User: The target is a bacterial addiction module toxin of the RelE/StbE family.

Target sequence: MASYHLKIKPSARRELRKLPPPVIARLTTIIEGLKENPYPQGAKKMAGVQETWRIREGDYRIVYRILGNILTIEIIRIGHRREV

Starting binder: DEKEMEKVLADLAKAMASGDEKAWEKQEKRFYKFVKKLLKKYGKSVLWVLKEFDKIGAKFLSGKVSKELAKAFASLARLYISEAEFEAELEQQ

Predicted starting complex, target first:
């Protein structure tokens, strides 16, 4: 299976820039891994929205959408778990 | 090309280290424009762009920033280049 393309929404990029560097490194590693496996252990599908998933890393969440028709992972939101 | 790449990389790394989100966003946009320019000049040789950024980033940042910041920078740069590659591929179709 070919790797997925990656797209990061501008709002998600802004959220990522606000995080401490160690958190950035951890979250970006997870995000890059989605290109190879969009369904990693611990990923949960969000109810009521089409093909939208979330992953928790410590106190943070990554919300992403899988656009299977164009083999693309779209990072929608990144933030503290109580705000995402 | 190499001198401009070093300057773009250095400016982005400095903005990330400063904690100034506005400076970071500005240099991020400049980085995207620069990557697209390189892909256009070299066609679809995005692997060359990735290798140059990884090489220059590791050398330039070694000993000047924390290991965590250097790792964050490298990870972010790869994500941004991957996104720019996707957009460049769409533009060529």
């Amino acid at each position: 299976m070919a790797s997925y393309h990656l797209k990061i929404k501008p709002s998600a990029r802004r959220e990522l820039r606000k995080l401490p560097p160690p958190v950035i490194a951890r979250l970006t590693t997870i995000i890059e891994g989605l290109k190879e496996n969009p369904y990693p252990q611990g990923a949960k599908k969000m109810a009521g929205v089409q093909e939208t998933w979330r992953i928790r890393e410590g106190d943070y969440r990554i919300v992403y959408r899988i656009l299977g028709n164009i083999l693309t992972i779209e990072i929608i939101r990144i933030g503290h778990r109580r705000e995402v | 090309d190499e001198k401009e790449m070093e300057k773009v990389l250095a400016d982005l790394a400095k903005a990330m280290a400063s904690g100034d989100e506005k400076a970071w966003e500005k240099q991020e946009k400049r980085f995207y424009k620069f990557v697209k320019k390189l892909l256009k000049k070299y066609g679809k040789s995005v692997l060359w762009v990735l290798k140059e950024f990884d090489k220059i980033g590791a050398k330039f940042l070694s000993g000047k920033v924390s290991k965590e910041l250097a790792k964050a920078f490298a990870s972010l740069a790869r994500l941004y280049i991957s996104e720019a590659e996707f957009e460049a591929e769409l533009e060529q179709q």

Advisor: All structures and outcomes here are computed predictions about the binding interface, not measurements.

User: Do Tyr32Phe and Leu50Tyr in the binder weaken its hold on the target?

Advisor: No, predicted binding is about unchanged. Tyr32, on the binder's second helix, only grazes target Arg13, and Phe32 has no lasting contact. Position 50, on the third helix, does not engage the target as either leucine or tyrosine. The starting design remains the current lead.

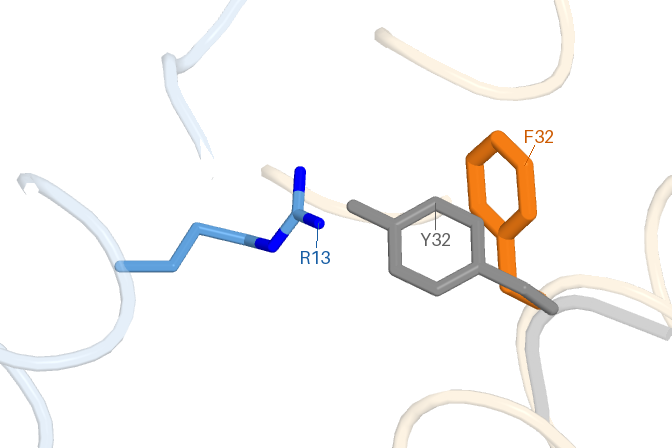
Tyr32Phe beside target Arg13, with the old side chain gray, the new one orange and the target residue blue. Here and below, any dashes link polar atoms that lie close in one sampled model; a bond that most other predictions lack is treated as absent in the text.

User: After Tyr80Asn and Phe86Ile, does the binder attach better than before?

Advisor: No, it is predicted to attach less well. Both sit on the binder's fourth helix, where Phe86 rests against target His5 and Tyr80 has no steady contact. The variant cannot be placed reliably, so its contacts are unknown. Losing either aromatic ring could be responsible, and neither substitution is kept.

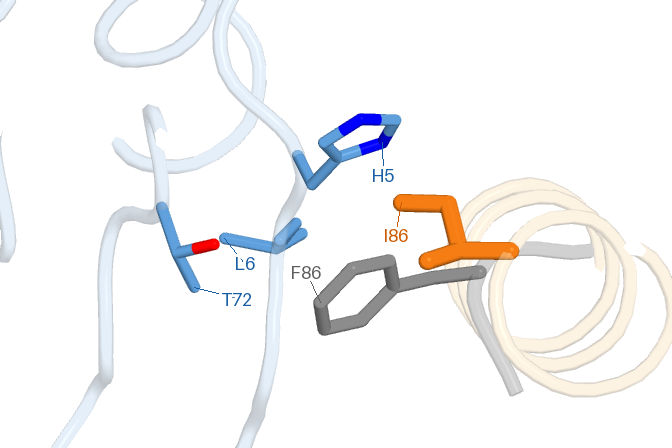
Phe86Ile, laid onto the earlier design's pose, with target His5, Leu6 and Thr72.

User: Is binding worse or better with Leu69Ser, Leu79Phe and Ser82Gln?

Advisor: Worse, by prediction, so the lead stands. In the lead, binder Leu69 touches target Pro21, Leu79 nestles among target Leu6, Ile8, Thr28, Ile31 and Glu32, and binder Ser82 hydrogen-bonds to target Lys35. The variant has no dependable pose. Phenylalanine may crowd the leucine's site, but the other substitutions could matter as much.

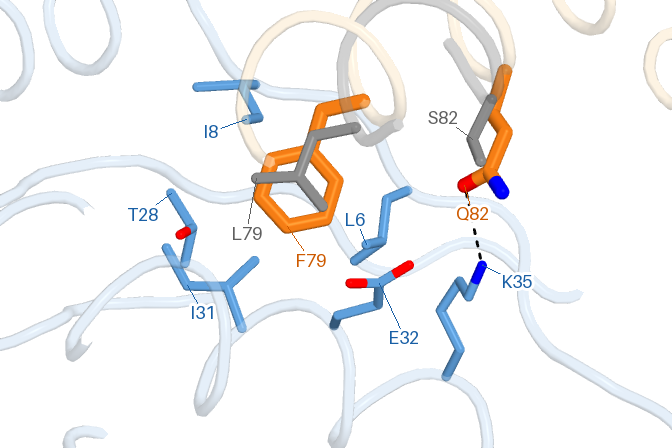
Leu79Phe and Ser82Gln with target Leu6, Ile8, Thr28, Ile31, Glu32 and Lys35.

User: Would swapping the current lead for the variant with Glu83His and Phe86Tyr improve our hit?

Advisor: Yes, a predicted improvement, and both carry forward. Binder Glu83 touches target Lys7, hydrogen-bonds to the Ile8 backbone and forms a salt bridge with Arg13. His83 keeps the Lys7 contact and backbone bond, adds packing against Ile8, and hydrogen-bonds to Arg13. The ring at 86 shifts from target His5 to Lys7 and Thr72. Binder Ser82 gains contacts with target Leu6 and Glu32, while binder Leu76 leaves target Leu16. A closer fit along the target's strand may explain the gain.

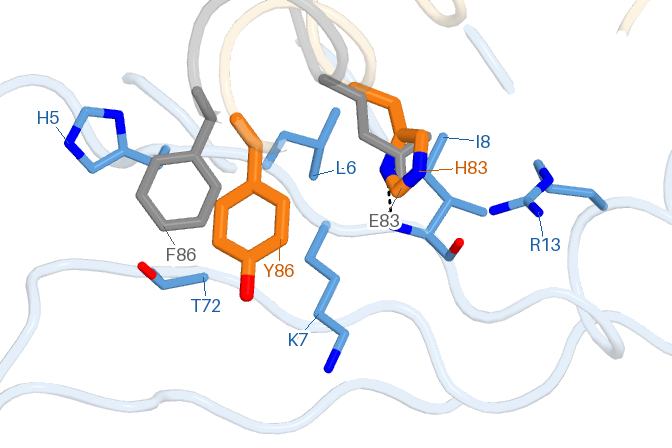
Glu83His and Phe86Tyr with target His5, Lys7, Ile8, Arg13 and Thr72.

User: Do Glu28Pro and His83Tyr make this a weaker binder?

Advisor: Yes, far weaker in the prediction, and both are dropped. In the lead, Glu28 on the second helix forms salt bridges with target Arg13 and Arg17. Proline removes that charge and tends to disrupt helices, while tyrosine may be too large to reproduce His83's bond to the target backbone. These are inferences, since the variant's placement is uncertain.

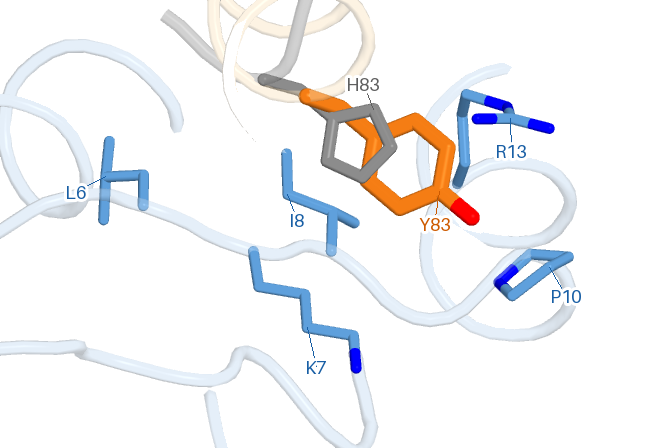
His83Tyr with target Leu6, Lys7, Ile8, Pro10 and Arg13.

User: With Glu21Asp, Lys71Met and Tyr86Asn, does the binder attach better?

Advisor: No, it is expected to attach less well, so the lead stays. There, binder Glu21 lies against target Lys18, Lys71 brushes target Ala25, and Tyr86 covers target Lys7 and Thr72. Shorter side chains at 21 and 86 might give up that packing, but no trustworthy pose shows what replaces it.

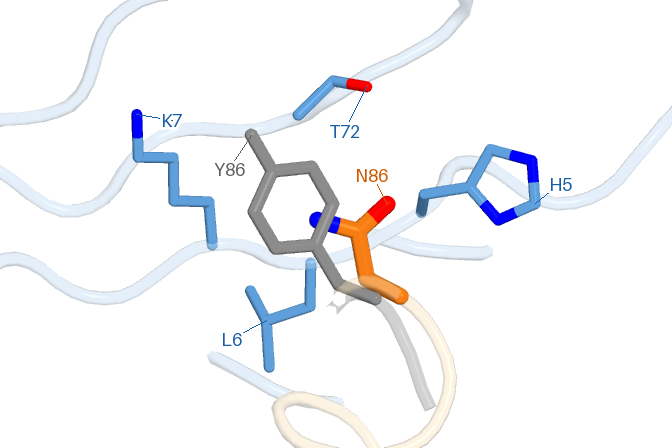
Tyr86Asn with target His5, Leu6, Lys7 and Thr72.

User: Is binding worse or better with Gln27Glu and His83Glu?

Advisor: Worse, as modelled, and neither is kept. Binder position 27 has no steady contact either way. Glu83 retains the bond to the target's Ile8 backbone and forms a salt bridge with Arg13, but loses histidine's packing against Lys7 and Ile8. Binder Glu28 loses its own bridge to Arg13, and binder Leu79 and Ser82 leave target Leu6. The new ion pair apparently does not repay these losses, though the charge at 27 may also contribute.

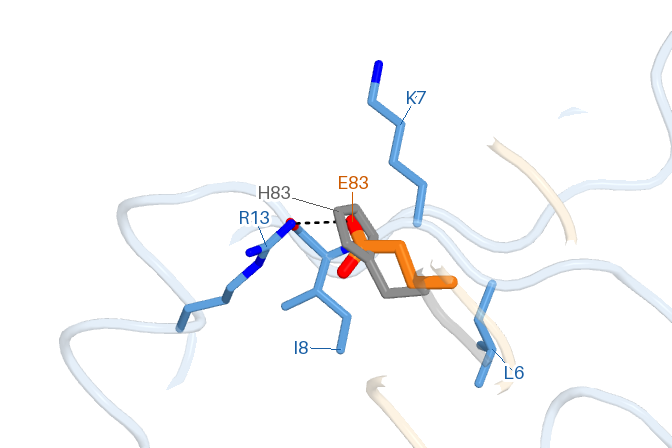
His83Glu with target Leu6, Lys7, Ile8 and Arg13.

User: Would adopting Glu28Gly, Leu69Met and Arg78Trp improve our hit?

Advisor: No, a large predicted setback, and the lead is retained. Glycine removes Glu28's salt bridges and may loosen the helix. The other substitutions alter the binder side chains lying against target Pro21 and Glu32, with a bulky neutral ring replacing the positive charge near Glu32. The new contacts cannot be assigned confidently, and the causes remain entangled.

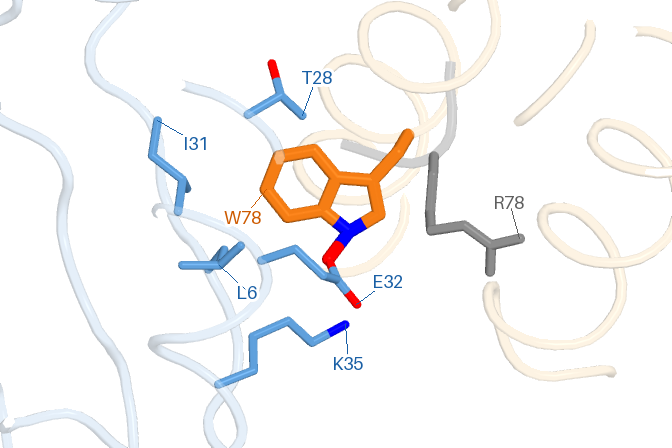
Arg78Trp with target Leu6, Thr28, Ile31, Glu32 and Lys35.

User: Does Glu28Asp alone make this a weaker binder?

Advisor: Yes, it is predicted to be weaker, so Glu28 stays. Aspartate keeps the negative charge but is one methylene shorter and less favorable in a helix. Although the variant lacks a reliable pose, this suggests that bridging target Arg13 and Arg17 takes glutamate's reach or helical preference as well as its charge.

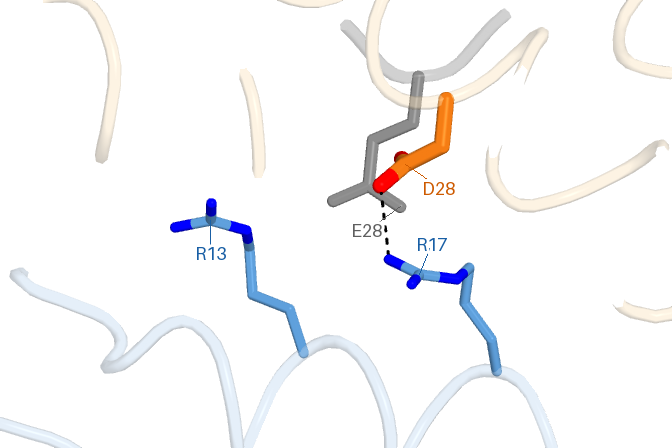
Glu28Asp with target Arg13 and Arg17.

User: After Glu25Asp, Arg78Met and Leu79Phe, does the binder attach better?

Advisor: No, it is predicted to attach far less well, and none is kept. In the lead, binder Glu25 leans on target Arg17, Arg78 meets target Glu32, and Leu79 fills a largely hydrophobic site between the target's strand and helix. No convincing pose emerges. Crowding by Phe79 is again plausible, but again it comes with other substitutions.

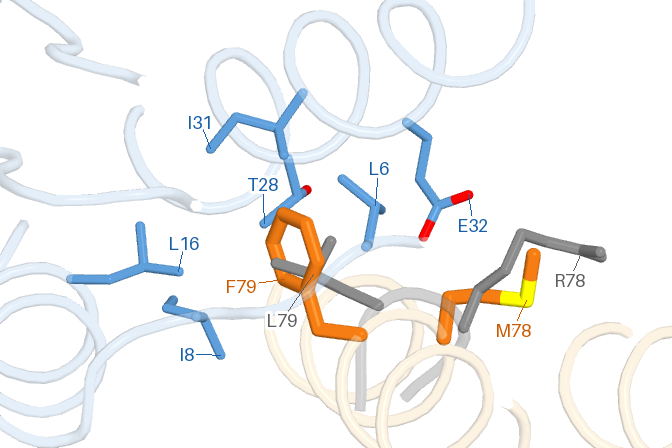
Leu79Phe and Arg78Met with target Leu6, Ile8, Leu16, Thr28, Ile31 and Glu32.

User: Is binding worse or better with Glu25Met?

Advisor: Neither; computed binding is about the same, and the lead keeps Glu25. Methionine lies against target Arg17 as glutamate does, although binder Glu21 loses touch with target Lys18. Position 25 therefore seems able to serve through packing, without a negative charge.

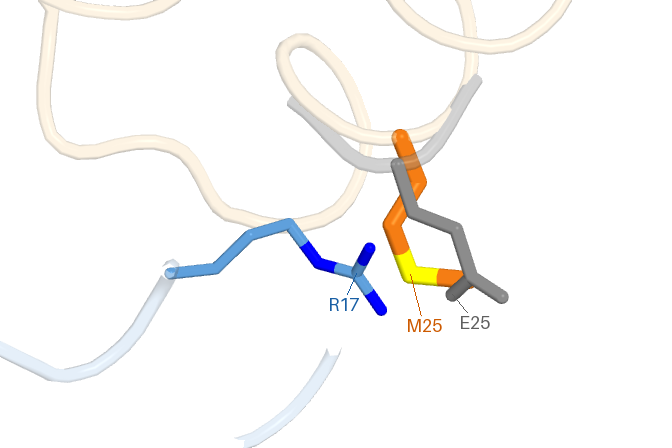
Glu25Met with target Arg17.

User: Would swapping the current lead for the Glu21Tyr variant improve our hit?

Advisor: Yes, a predicted improvement, making it the current lead. Both side chains, on the binder's second helix, rest against target Lys18, so the contacts alone do not explain the gain. An aromatic ring may offer a broader surface to the hydrocarbon part of that lysine.

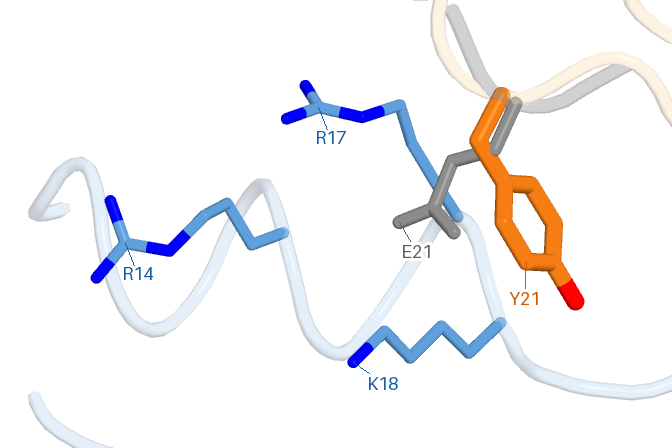
Glu21Tyr with target Arg14, Arg17 and Lys18.

User: Do Val8Ile, Lys29Asn and Tyr32Ile make this a weaker binder?

Advisor: No, a stronger one by prediction, and all carry forward. Binder position 8, on the first helix, makes no steady contact before or after. Asn29 grazes target Arg13, which Lys29 does not engage, and Ile32 sits against Arg13 as Tyr32 does in the preceding lead. Binder Glu28, Leu76 and Tyr86 gain packing against target Arg13, Thr28 and His5, respectively, while binder Leu79 leaves target Leu6. Removing a positive charge near Arg13 could help, but no substitution is isolated.

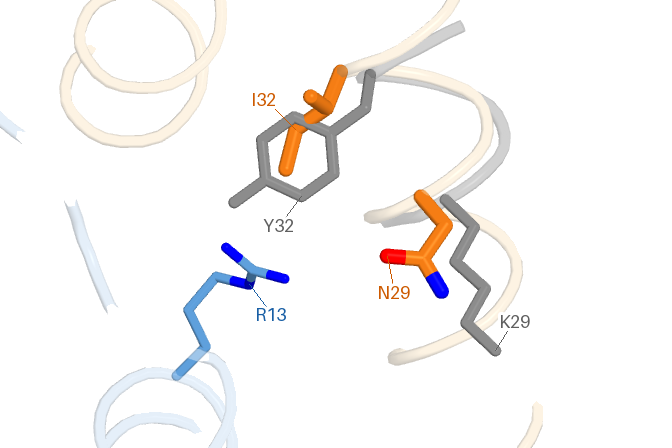
Tyr32Ile and Lys29Asn with target Arg13.

User: With Asn29Asp, Lys71Ile and Leu79Arg, does the binder attach better?

Advisor: No, it is expected to attach far less well, and the lead holds. There, binder Asn29 skims target Arg13, Lys71 touches target Ala25, and Leu79 sits among target Ile8, Thr28, Ile31 and Glu32. Burying a charged arginine in that mostly nonpolar site is probably costly, although the variant's pose is unresolved and the other substitutions may contribute.

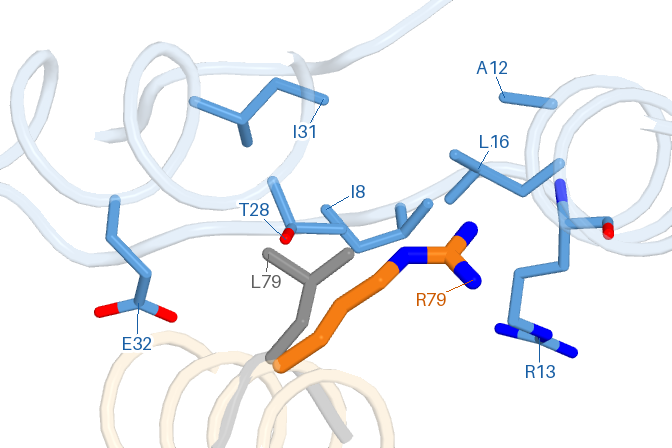
Leu79Arg, laid onto the earlier design's pose, with target Ile8, Leu16, Thr28, Ile31 and Glu32.

User: Is binding worse or better with His83Glu and Tyr86Phe?

Advisor: Far worse, as predicted, so His83 and Tyr86 stay. Phe86 keeps tyrosine's contacts with target His5, Lys7 and Thr72. Glu83, however, only grazes target Leu6 and Ile8, losing histidine's packing and its hydrogen bonds to the Ile8 backbone and Arg13. Binder Glu85 also loses a salt bridge with target Lys35. The contacts point toward position 83, without excluding a role for tyrosine's hydroxyl.

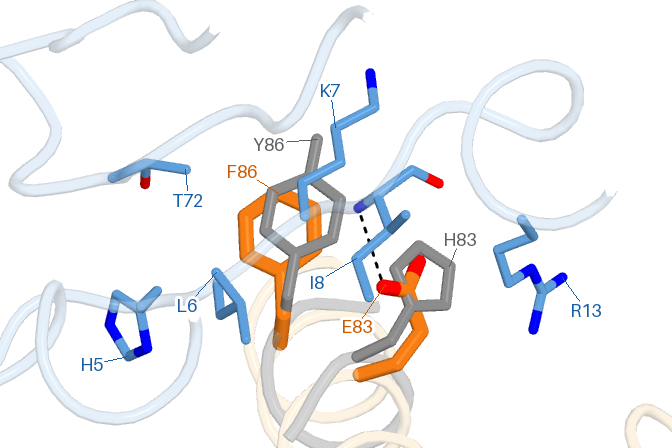
Tyr86Phe and His83Glu with target His5, Leu6, Lys7, Ile8, Arg13 and Thr72.

User: Would adopting Ile56Val, Ser75Gly, Tyr80Leu and Glu85Gln improve our hit?

Advisor: Yes, a computed improvement, and this becomes the current lead. Binder position 56 stays out of contact, Gly75 keeps serine's faint touch on target Thr28 but not Ala25, and position 80 still just brushes target Arg13. Gln85 gives up the bridge to target Lys35. Elsewhere, binder Asn29 and Glu89 gain hydrogen bonds to target Arg13 and His5, respectively, Leu79 regains target Leu6, and binder Leu76 leaves target Ile24 and Thr28. The substituted residues' own contacts do not explain the gain, which may reflect a resettling of the interface.

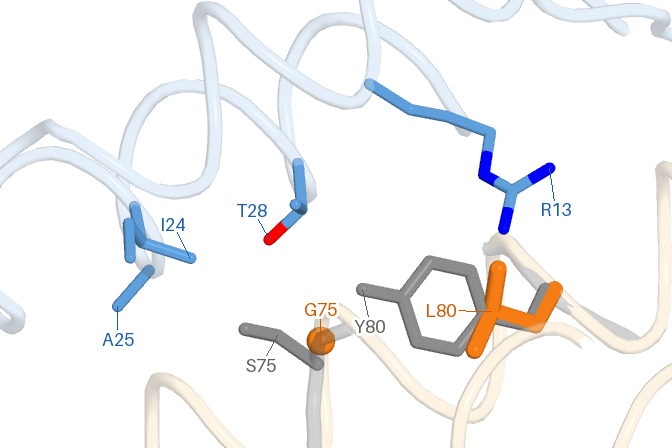
Ser75Gly and Tyr80Leu with target Arg13, Ile24, Ala25 and Thr28.

User: Does Glu68Asp make this a weaker binder?

Advisor: No, predicted binding is essentially unchanged, and the lead keeps Glu68. Either acid, on the binder's fourth helix, rests against target Pro22, so this contact appears to tolerate a shorter side chain.

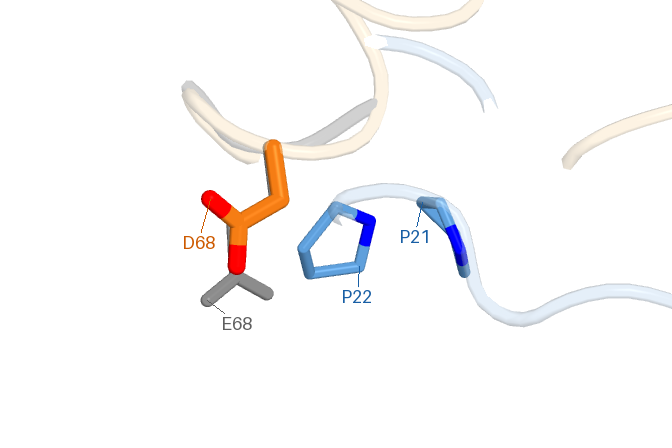
Glu68Asp with target Pro21 and Pro22.

User: Which design is best overall?

Advisor: The current lead, which has a confidently modelled interface and is predicted to bind far better than the start. It carries Val8Ile, Glu21Tyr, Lys29Asn, Tyr32Ile, Ile56Val, Ser75Gly, Tyr80Leu, Glu83His, Glu85Gln and Phe86Tyr.

Final binder: DEKEMEKILADLAKAMASGDYKAWEKQENRFIKFVKKLLKKYGKSVLWVLKEFDKVGAKFLSGKVSKELAKAFAGLARLLISHAQYEAELEQQ

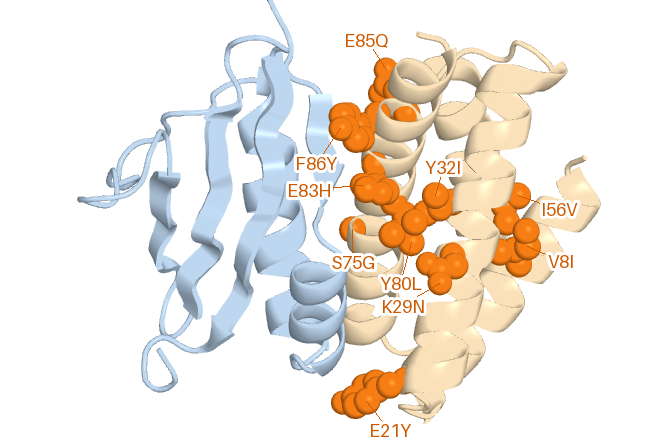
The whole final complex, with the target pale blue, the binder pale orange and side chains that differ from the start as orange spheres.

User: What does this target want from a binder?

Advisor: On the binder's fourth helix, the predictions favor packing combined with hydrogen bonds. Aliphatic Leu79 fits against target Leu6, Ile8 and Ile31, and small Ala72 against target Pro21 and Ile24. Compact, polar Ser82 bonds to target Glu32 and Lys35, and binder Glu89 to target His5. Binder His83 and Tyr86 are favored as a pair, the histidine bonding to the target's Ile8 backbone and the tyrosine covering its Lys7 and Thr72.

On the second helix, they favor partners for the target's basic patch: glutamate at 28 to bridge target Arg13 and Arg17, tyrosine at 21 against target Arg17 and Lys18, and perhaps a neutral hydrogen-bonding residue at 29. Binder positions 25 and 68 tolerate methionine and aspartate, respectively.

The predictions argue against shortening Glu28 or returning to glutamate at 83. Aromatic or charged residues at 79, loss of the ring at 86 and replacement of Arg78 also look unfavorable, though these, like the substitutions at 83, are seen only in combination with others.